The target is the septum site-determining protein MinC from Bacillales, or possibly one domain of it.

Target sequence: MITREEAERLRQETEIVPVAKVIRSGQVLEITGDLLLIGDVNPGGTVKATGNIFIMGALKGLAHAGTEGNIEAVIAASVMKPSQLRISDCINRAPDHVPEEESRVMECAYISDSQQIVVDRLQVLMKKRPSLTRFEGGL

Starting minibinder sequence: DDKRILKRLLSRIIRLFYRDDDIDPAEFAKRAAEFFKAFGDLSEEVRKYLKELEDEDDAEDIIKILIKIIKALA

In silico complex, binder last:
Amino acid sequence: MITREEAERLRQETEIVPVAKVIRSGQVLEITGDLLLIGDVNPGGTVKATGNIFIMGALKGLAHAGTEGNIEAVIAASVMKPSQLRISDCINRAPDHVPEEESRVMECAYISDSQQIVVDRLQVLMKKRPSLTRFEGGL
Amino acid sequence: DDKRILKRLLSRIIRLFYRDDDIDPAEFAKRAAEFFKAFGDLSEEVRKYLKELEDEDDAEDIIKILIKIIKALA
């Protein structure tokens, strides 16, 4: 049995915040919880979340998940072409040239066992991070 | 339970449609269908509704399909 205070804290920590907009150059969107962005992050745009980041669109800017230290946070996007990925304190800068045909569609980023950010197909997310299926909170 | 995650996400999205008139229904429908198809372990019923979703361009019809998906995930 959990207390009302524990239940409220758990709701806040697992809250999914939907936002429908395009994040343009110089703009910063920062939320507490998991971000669900319905839109794109253009070059020069920034999105930040204390939890996971899910982008229904193209990530071409900077995304920073787990900003309060959650190393298990992930970033997923329909198109993964970021200028920079950050999870907790880990940083991965995109190389200057990336082949377009190498599956920049439906990818996710997470911190591997080697403490580096890796990018993989979205379909493996359920296998690599079972705890991410805990989007659940009170409804 | 993976089905609970999808239900919660879709429920939040439906509330967004009721609150925010700035969402382009056709753009949302296409983006959501592509994104949610990547989640594994979806039933054939849910996959059928996601296919129906991707071509919708009316907010009320989209909401009806999202509700069907939520019920199918139960």

However plausible they look, all structures and binding effects here are computed predictions, not measurements.

For the G40P variant, binding to the target is predicted to improve. Binder G40, in the loop after helix 2, has no lasting contact with the target, whereas proline rests against Q123 on a target helix. The ring supplies a small packing surface and may also stiffen the loop. G40P is carried forward.

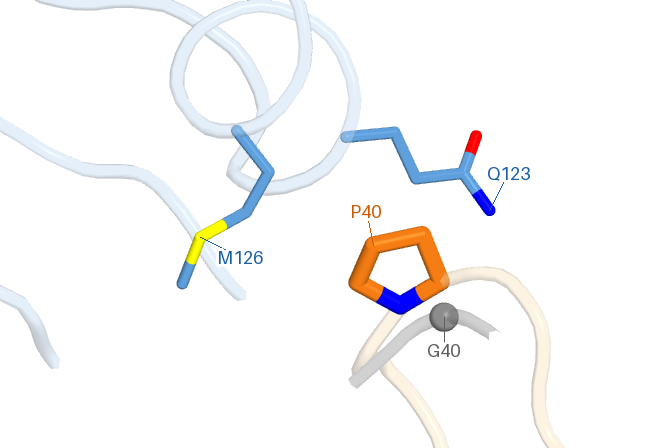
G40P beside target Q123 and M126, with the old side chain in gray, the new one in orange and target residues in blue. Dashes in these pictures mark polar contacts in a single prediction; only those that persist from model to model count as bonds in the text.

Relative to the running best, F35W is expected to bind far worse. Binder F35, on helix 2, lies against target I55, M56 and M106. With tryptophan, no reliable bound arrangement is found. This hydrophobic site seems to fit a phenyl ring but lack room for the larger indole, and F35 stays.

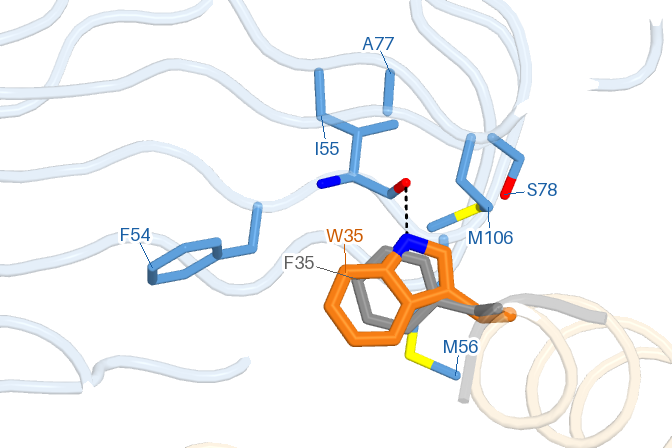
F35W with target F54, I55, M56, A77, S78 and M106.

The binder bearing E34Y is predicted to perform like the running best. The glutamate on binder helix 2 makes no persistent target contact, and tyrosine only grazes target V105. The ring apparently finds too little surface to bury, and the edit is not kept.

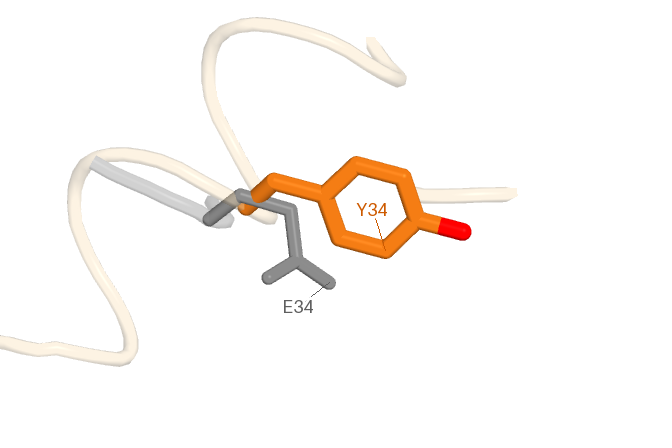
E34Y, with no target residue near enough to draw.

Consider R31N, which is expected to worsen binding sharply. From binder helix 2, R31 packs against target I38, G39 and M56, forms a salt bridge with D40 and hydrogen-bonds to the M56 backbone. The asparagine variant cannot be placed on the target with confidence. A short, neutral side chain presumably cannot replace arginine's combination of reach, charge and hydrogen bonding, so R31 remains.

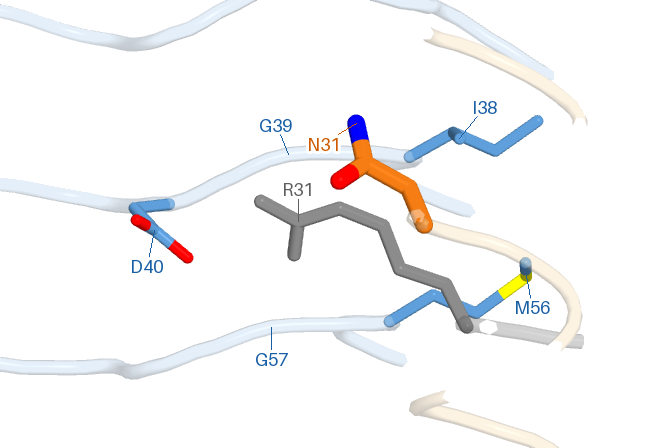
R31N with target I38, G39, D40, M56 and G57.

Variant D1S behaves in the predictions as a greatly improved binder. The aspartate at the binder's N-terminus only brushes target T133 and R134, and serine holds no steady contact. The gains appear further along helix 1: binder R12 hydrogen-bonds to the backbone of target I16, binder I13 packs against target I38, and binder L16 meets target V19. The helix may be seated better, though the local contacts do not explain why. D1S joins the running best.

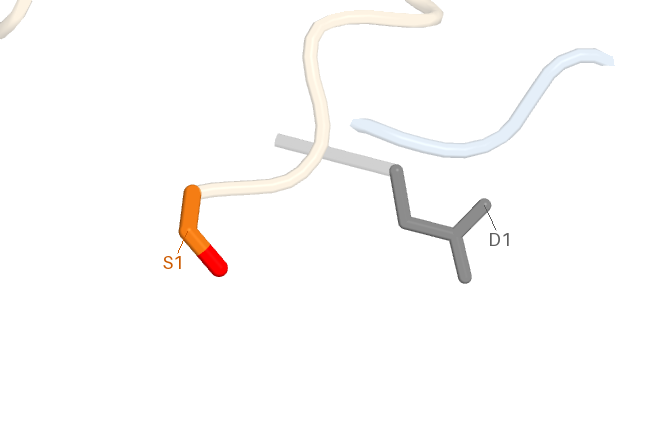
D1S, with the old binder laid onto the new pose and no target residue near enough to draw.

For the I23V variant, modelled binding deteriorates substantially. Binder I23, in the loop between helices 1 and 2, sits against target A20, which the shorter valine hardly reaches. Binder I13 also loses target I38, and binder L16 loses target V19 and A20. One extra carbon seems to help hold this whole hydrophobic patch together, and I23 is retained.

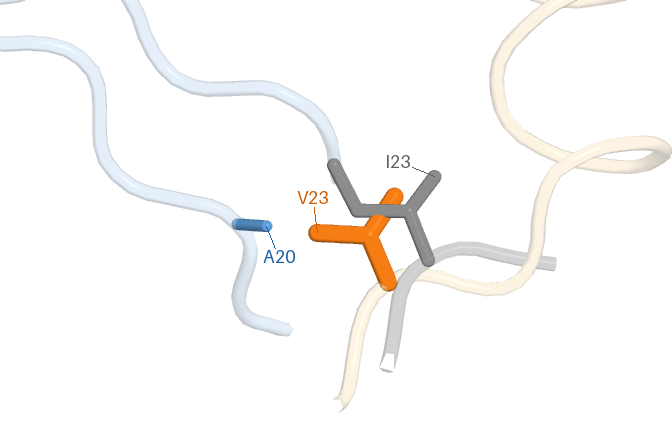
I23V beside target A20.

Relative to the running best, R12P is predicted to bind worse. Binder R12, on helix 1, forms a salt bridge with target E15, hydrogen-bonds to the I16 backbone and packs against I16 and P18. Proline keeps only the packing. Binder R8 gains a salt bridge with target D34 but loses its hydrogen bond to the target T14 backbone, while binder I13 and L16 lose target I38 and V19, respectively. The missing polar group is a likely cause, perhaps compounded by proline distorting the helix. The edit is dropped.

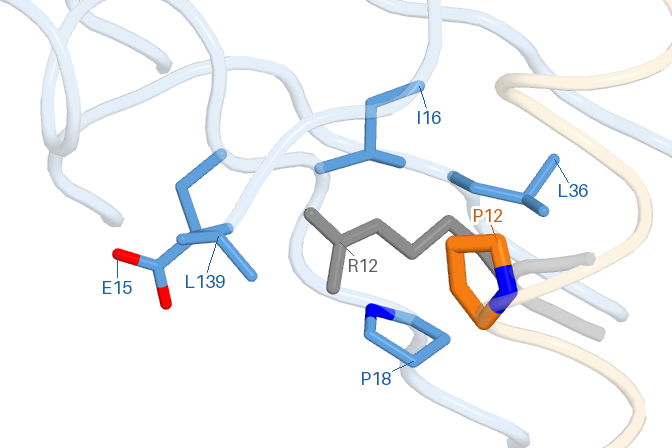
R12P with target E15, I16, P18, L36 and L139.

The binder bearing R31K is predicted to fall far short of the running best. Lysine keeps the positive charge but only skims target I38, D40, M56 and G57, without arginine's salt bridge to D40 or hydrogen bond to the M56 backbone. Together with R31N, this suggests that the site needs the length and shape of arginine, whose flat guanidinium group can serve several partners at once. R31 stays.

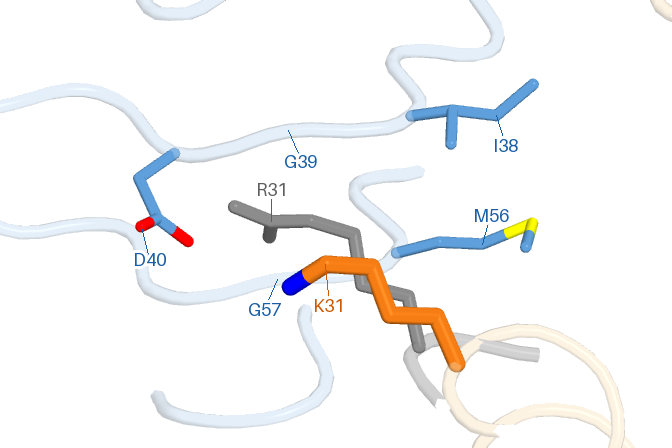
R31K with target I38, G39, D40, M56 and G57.

Consider F39W, which is expected to leave binding about the same. Binder F39, just past helix 2, lies against target M106 and L122. Tryptophan keeps these contacts and extends to M126. This site appears roomier than the one around binder F35, but the added contact brings no clear benefit, and the edit is set aside.

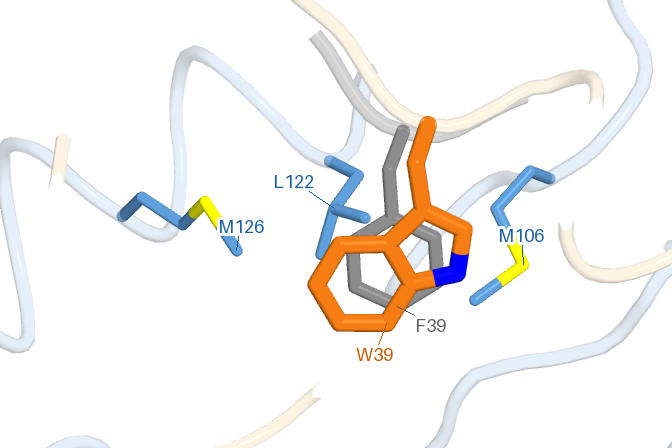
F39W with target M106, L122 and M126.

Variant A32L is modelled as a severely compromised binder. On binder helix 2, A32 makes only glancing contact with target M56. Leucine packs against that methionine, as binder F36 now does too. However, binder I13 loses target I38, binder F39 loses target M106, and binder P40 loses target L122. The larger side chain may act as a wedge, gaining contact locally while prying other regions apart. A32 is retained.

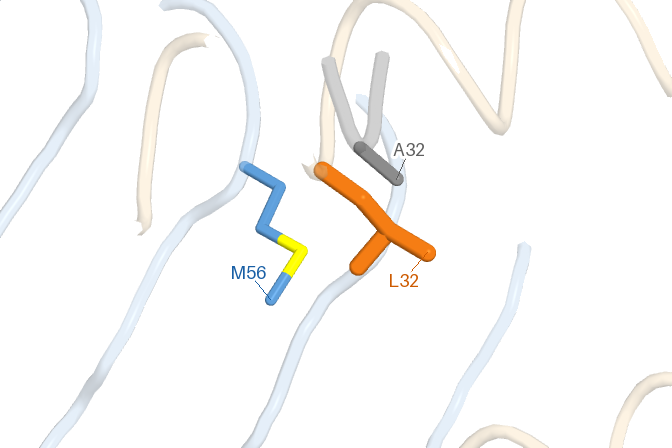
A32L beside target M56.

For the S11A variant, predicted binding persists essentially unchanged. Neither serine nor alanine at this position on binder helix 1 engages the target steadily. The salt bridge between binder R12 and target E15 disappears, which suggests that it contributes little. The edit is not adopted.

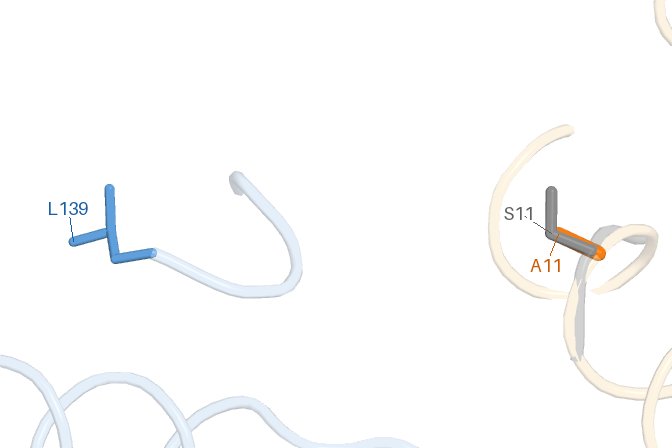
S11A near target L139.

Relative to the running best, R12F is expected to bind much worse. In place of binder R12's polar bonds to target E15 and I16 and its packing on I16 and P18, phenylalanine yields no credible bound pose. Like proline, it cannot donate a side-chain hydrogen bond, and its bulky ring may also fit poorly where a slender, flexible arginine lay. R12 stays.

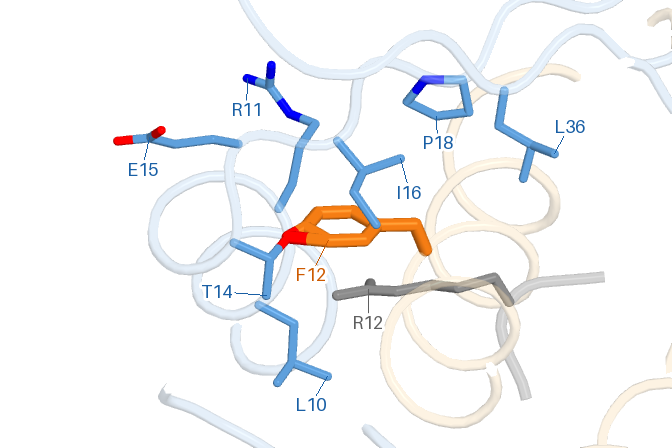
R12F with target L10, R11, T14, E15, I16, P18 and L36.

The binder bearing D2A and K3S is predicted to underperform the running best. At the start of binder helix 1, D2 packs against target T133, while alanine only brushes T133 and M126. Binder K3 grazes target T133, and serine has no lasting contact. The salt bridge from binder R12 to target E15 also goes. Thinner packing may explain the decline, but neither edit can be blamed alone, and both are discarded.

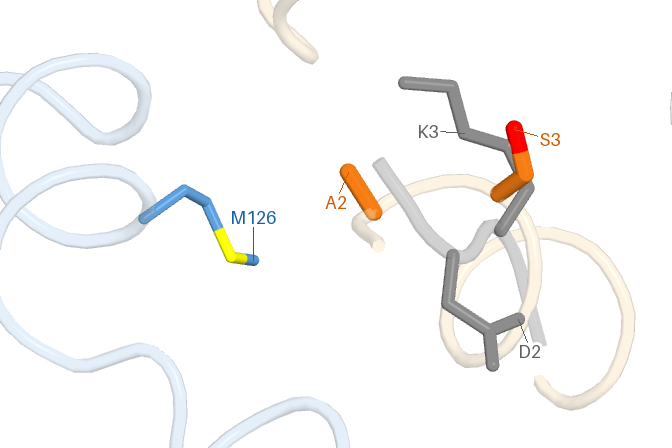
D2A and K3S near target M126, with the old binder laid onto the new pose.

Consider D20S, which is expected to leave binding much as it is. This binder loop position has no sustained target contact with either side chain. Binder R12 again loses its salt bridge to target E15 at no evident cost, so its backbone hydrogen bond may be the more important polar interaction. D20S is not carried forward.

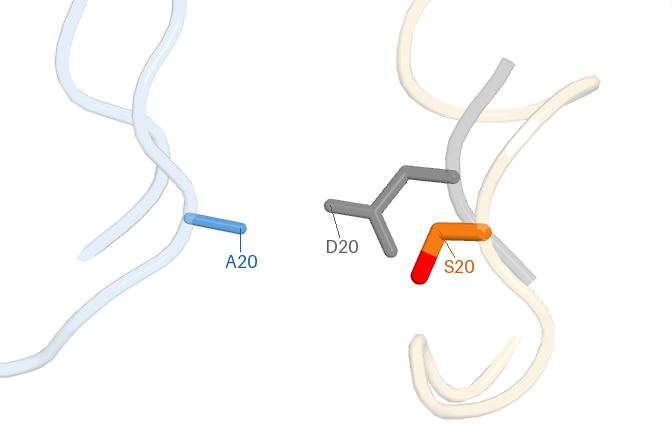
D20S near target A20.

Variant D2F behaves computationally as an improved binder. Where binder D2 meets only target T133, phenylalanine spreads across L122, Q123, L125, M126 and T133. Binder R4 also gains a salt bridge with target E13. This largely hydrophobic, helical surface seems to reward a broad nonpolar ring, which aspartate and alanine both lack. D2F enters the running best.

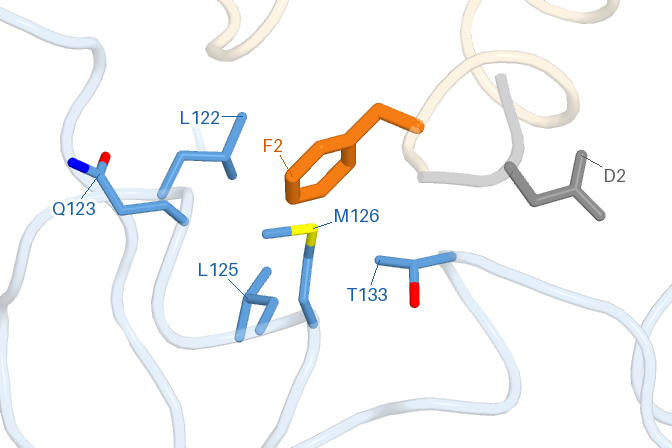
D2F with target L122, Q123, L125, M126 and T133, the old binder laid onto the new pose.

For the variant with I5L and A38G, computed binding improves. On binder helix 1, leucine packs against target F54 as isoleucine did. On helix 2, glycine gives up alanine's packing against target M106 but keeps the backbone-to-backbone hydrogen bond to it. Binder R31 also regains contact with target I38. A subtle adjustment of fit is plausible, but the contacts do not show which edit helps. Both are kept.

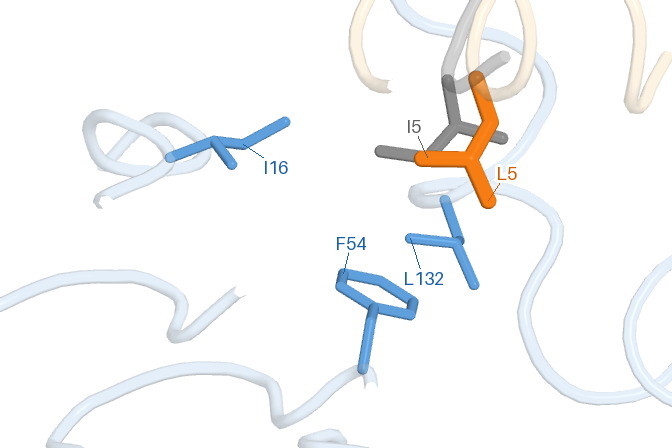
I5L with target I16, F54 and L132.

Relative to the running best, the variant with R8K and R31P is predicted to bind far worse. On binder helix 1, R8 forms a salt bridge with target E13, hydrogen-bonds to the T14 backbone and packs against I16, and lysine preserves only the packing. Proline at binder position 31 just grazes target M56, losing the polar bonds to D40 and M56 and the packing on I38 and G39. New contacts from binder F28 to target A20 and binder F36 to target M56 do not compensate. The earlier edits at position 31 suggest that losing this arginine could suffice, so the effect of R8K remains unknown. Neither edit is kept.

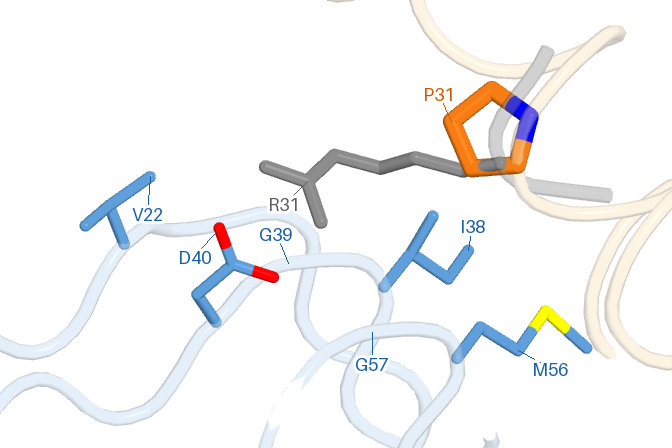
R31P with target V22, I38, G39, D40, M56 and G57.

The best design overall carries D1S, D2F, I5L, A38G and G40P. It is predicted to bind far better than the starting design, with a confidently modelled interface.

Final sequence: SFKRLLKRLLSRIIRLFYRDDDIDPAEFAKRAAEFFKGFPDLSEEVRKYLKELEDEDDAEDIIKILIKIIKALA

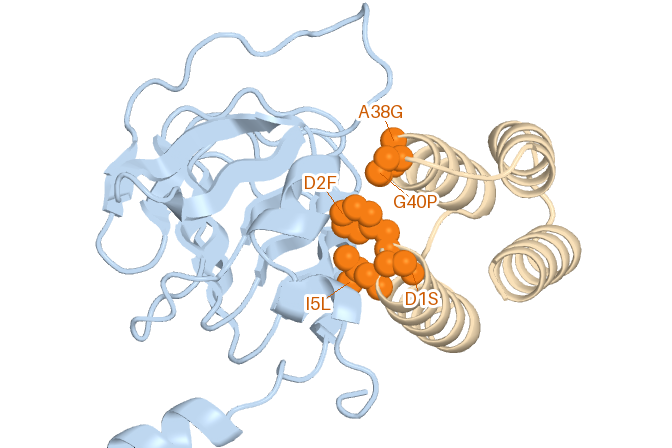
The final complex, with the target in pale blue, the binder in pale orange and side chains that differ from the start as orange spheres.

The predictions favor a binder that covers the hydrophobic surface of the target's strands with closely fitted side chains. Binder L5, L9, I13 and L16 together cover target I16, P18, L36, I38, F54 and M56. Binder position 23 prefers isoleucine's reach to target A20, position 35 suits phenylalanine against target I55, M56 and M106, and position 32 does best kept small. The target's helical patch around L122 to M126 welcomes an aromatic ring at binder position 2 and proline at 40, and accepts either phenylalanine or tryptophan at 39.

The favored polar anchors are arginines: binder R31 for target D40 and the M56 backbone, and binder R12 for the target I16 backbone. Binder R8 also bonds to target E13 and T14, though it is never edited alone. In the final model, binder S1 and G38 make backbone hydrogen bonds with target T133 and M106, respectively, and serine is strongly preferred to aspartate at position 1. The edits at binder positions 11, 20 and 34 make little difference.

The predictions argue against replacing binder R12 or R31, even with lysine at 31, against adding bulk at 32 or 35, and against shortening I23. A new contact seems worthwhile only when the rest of the interface stays seated.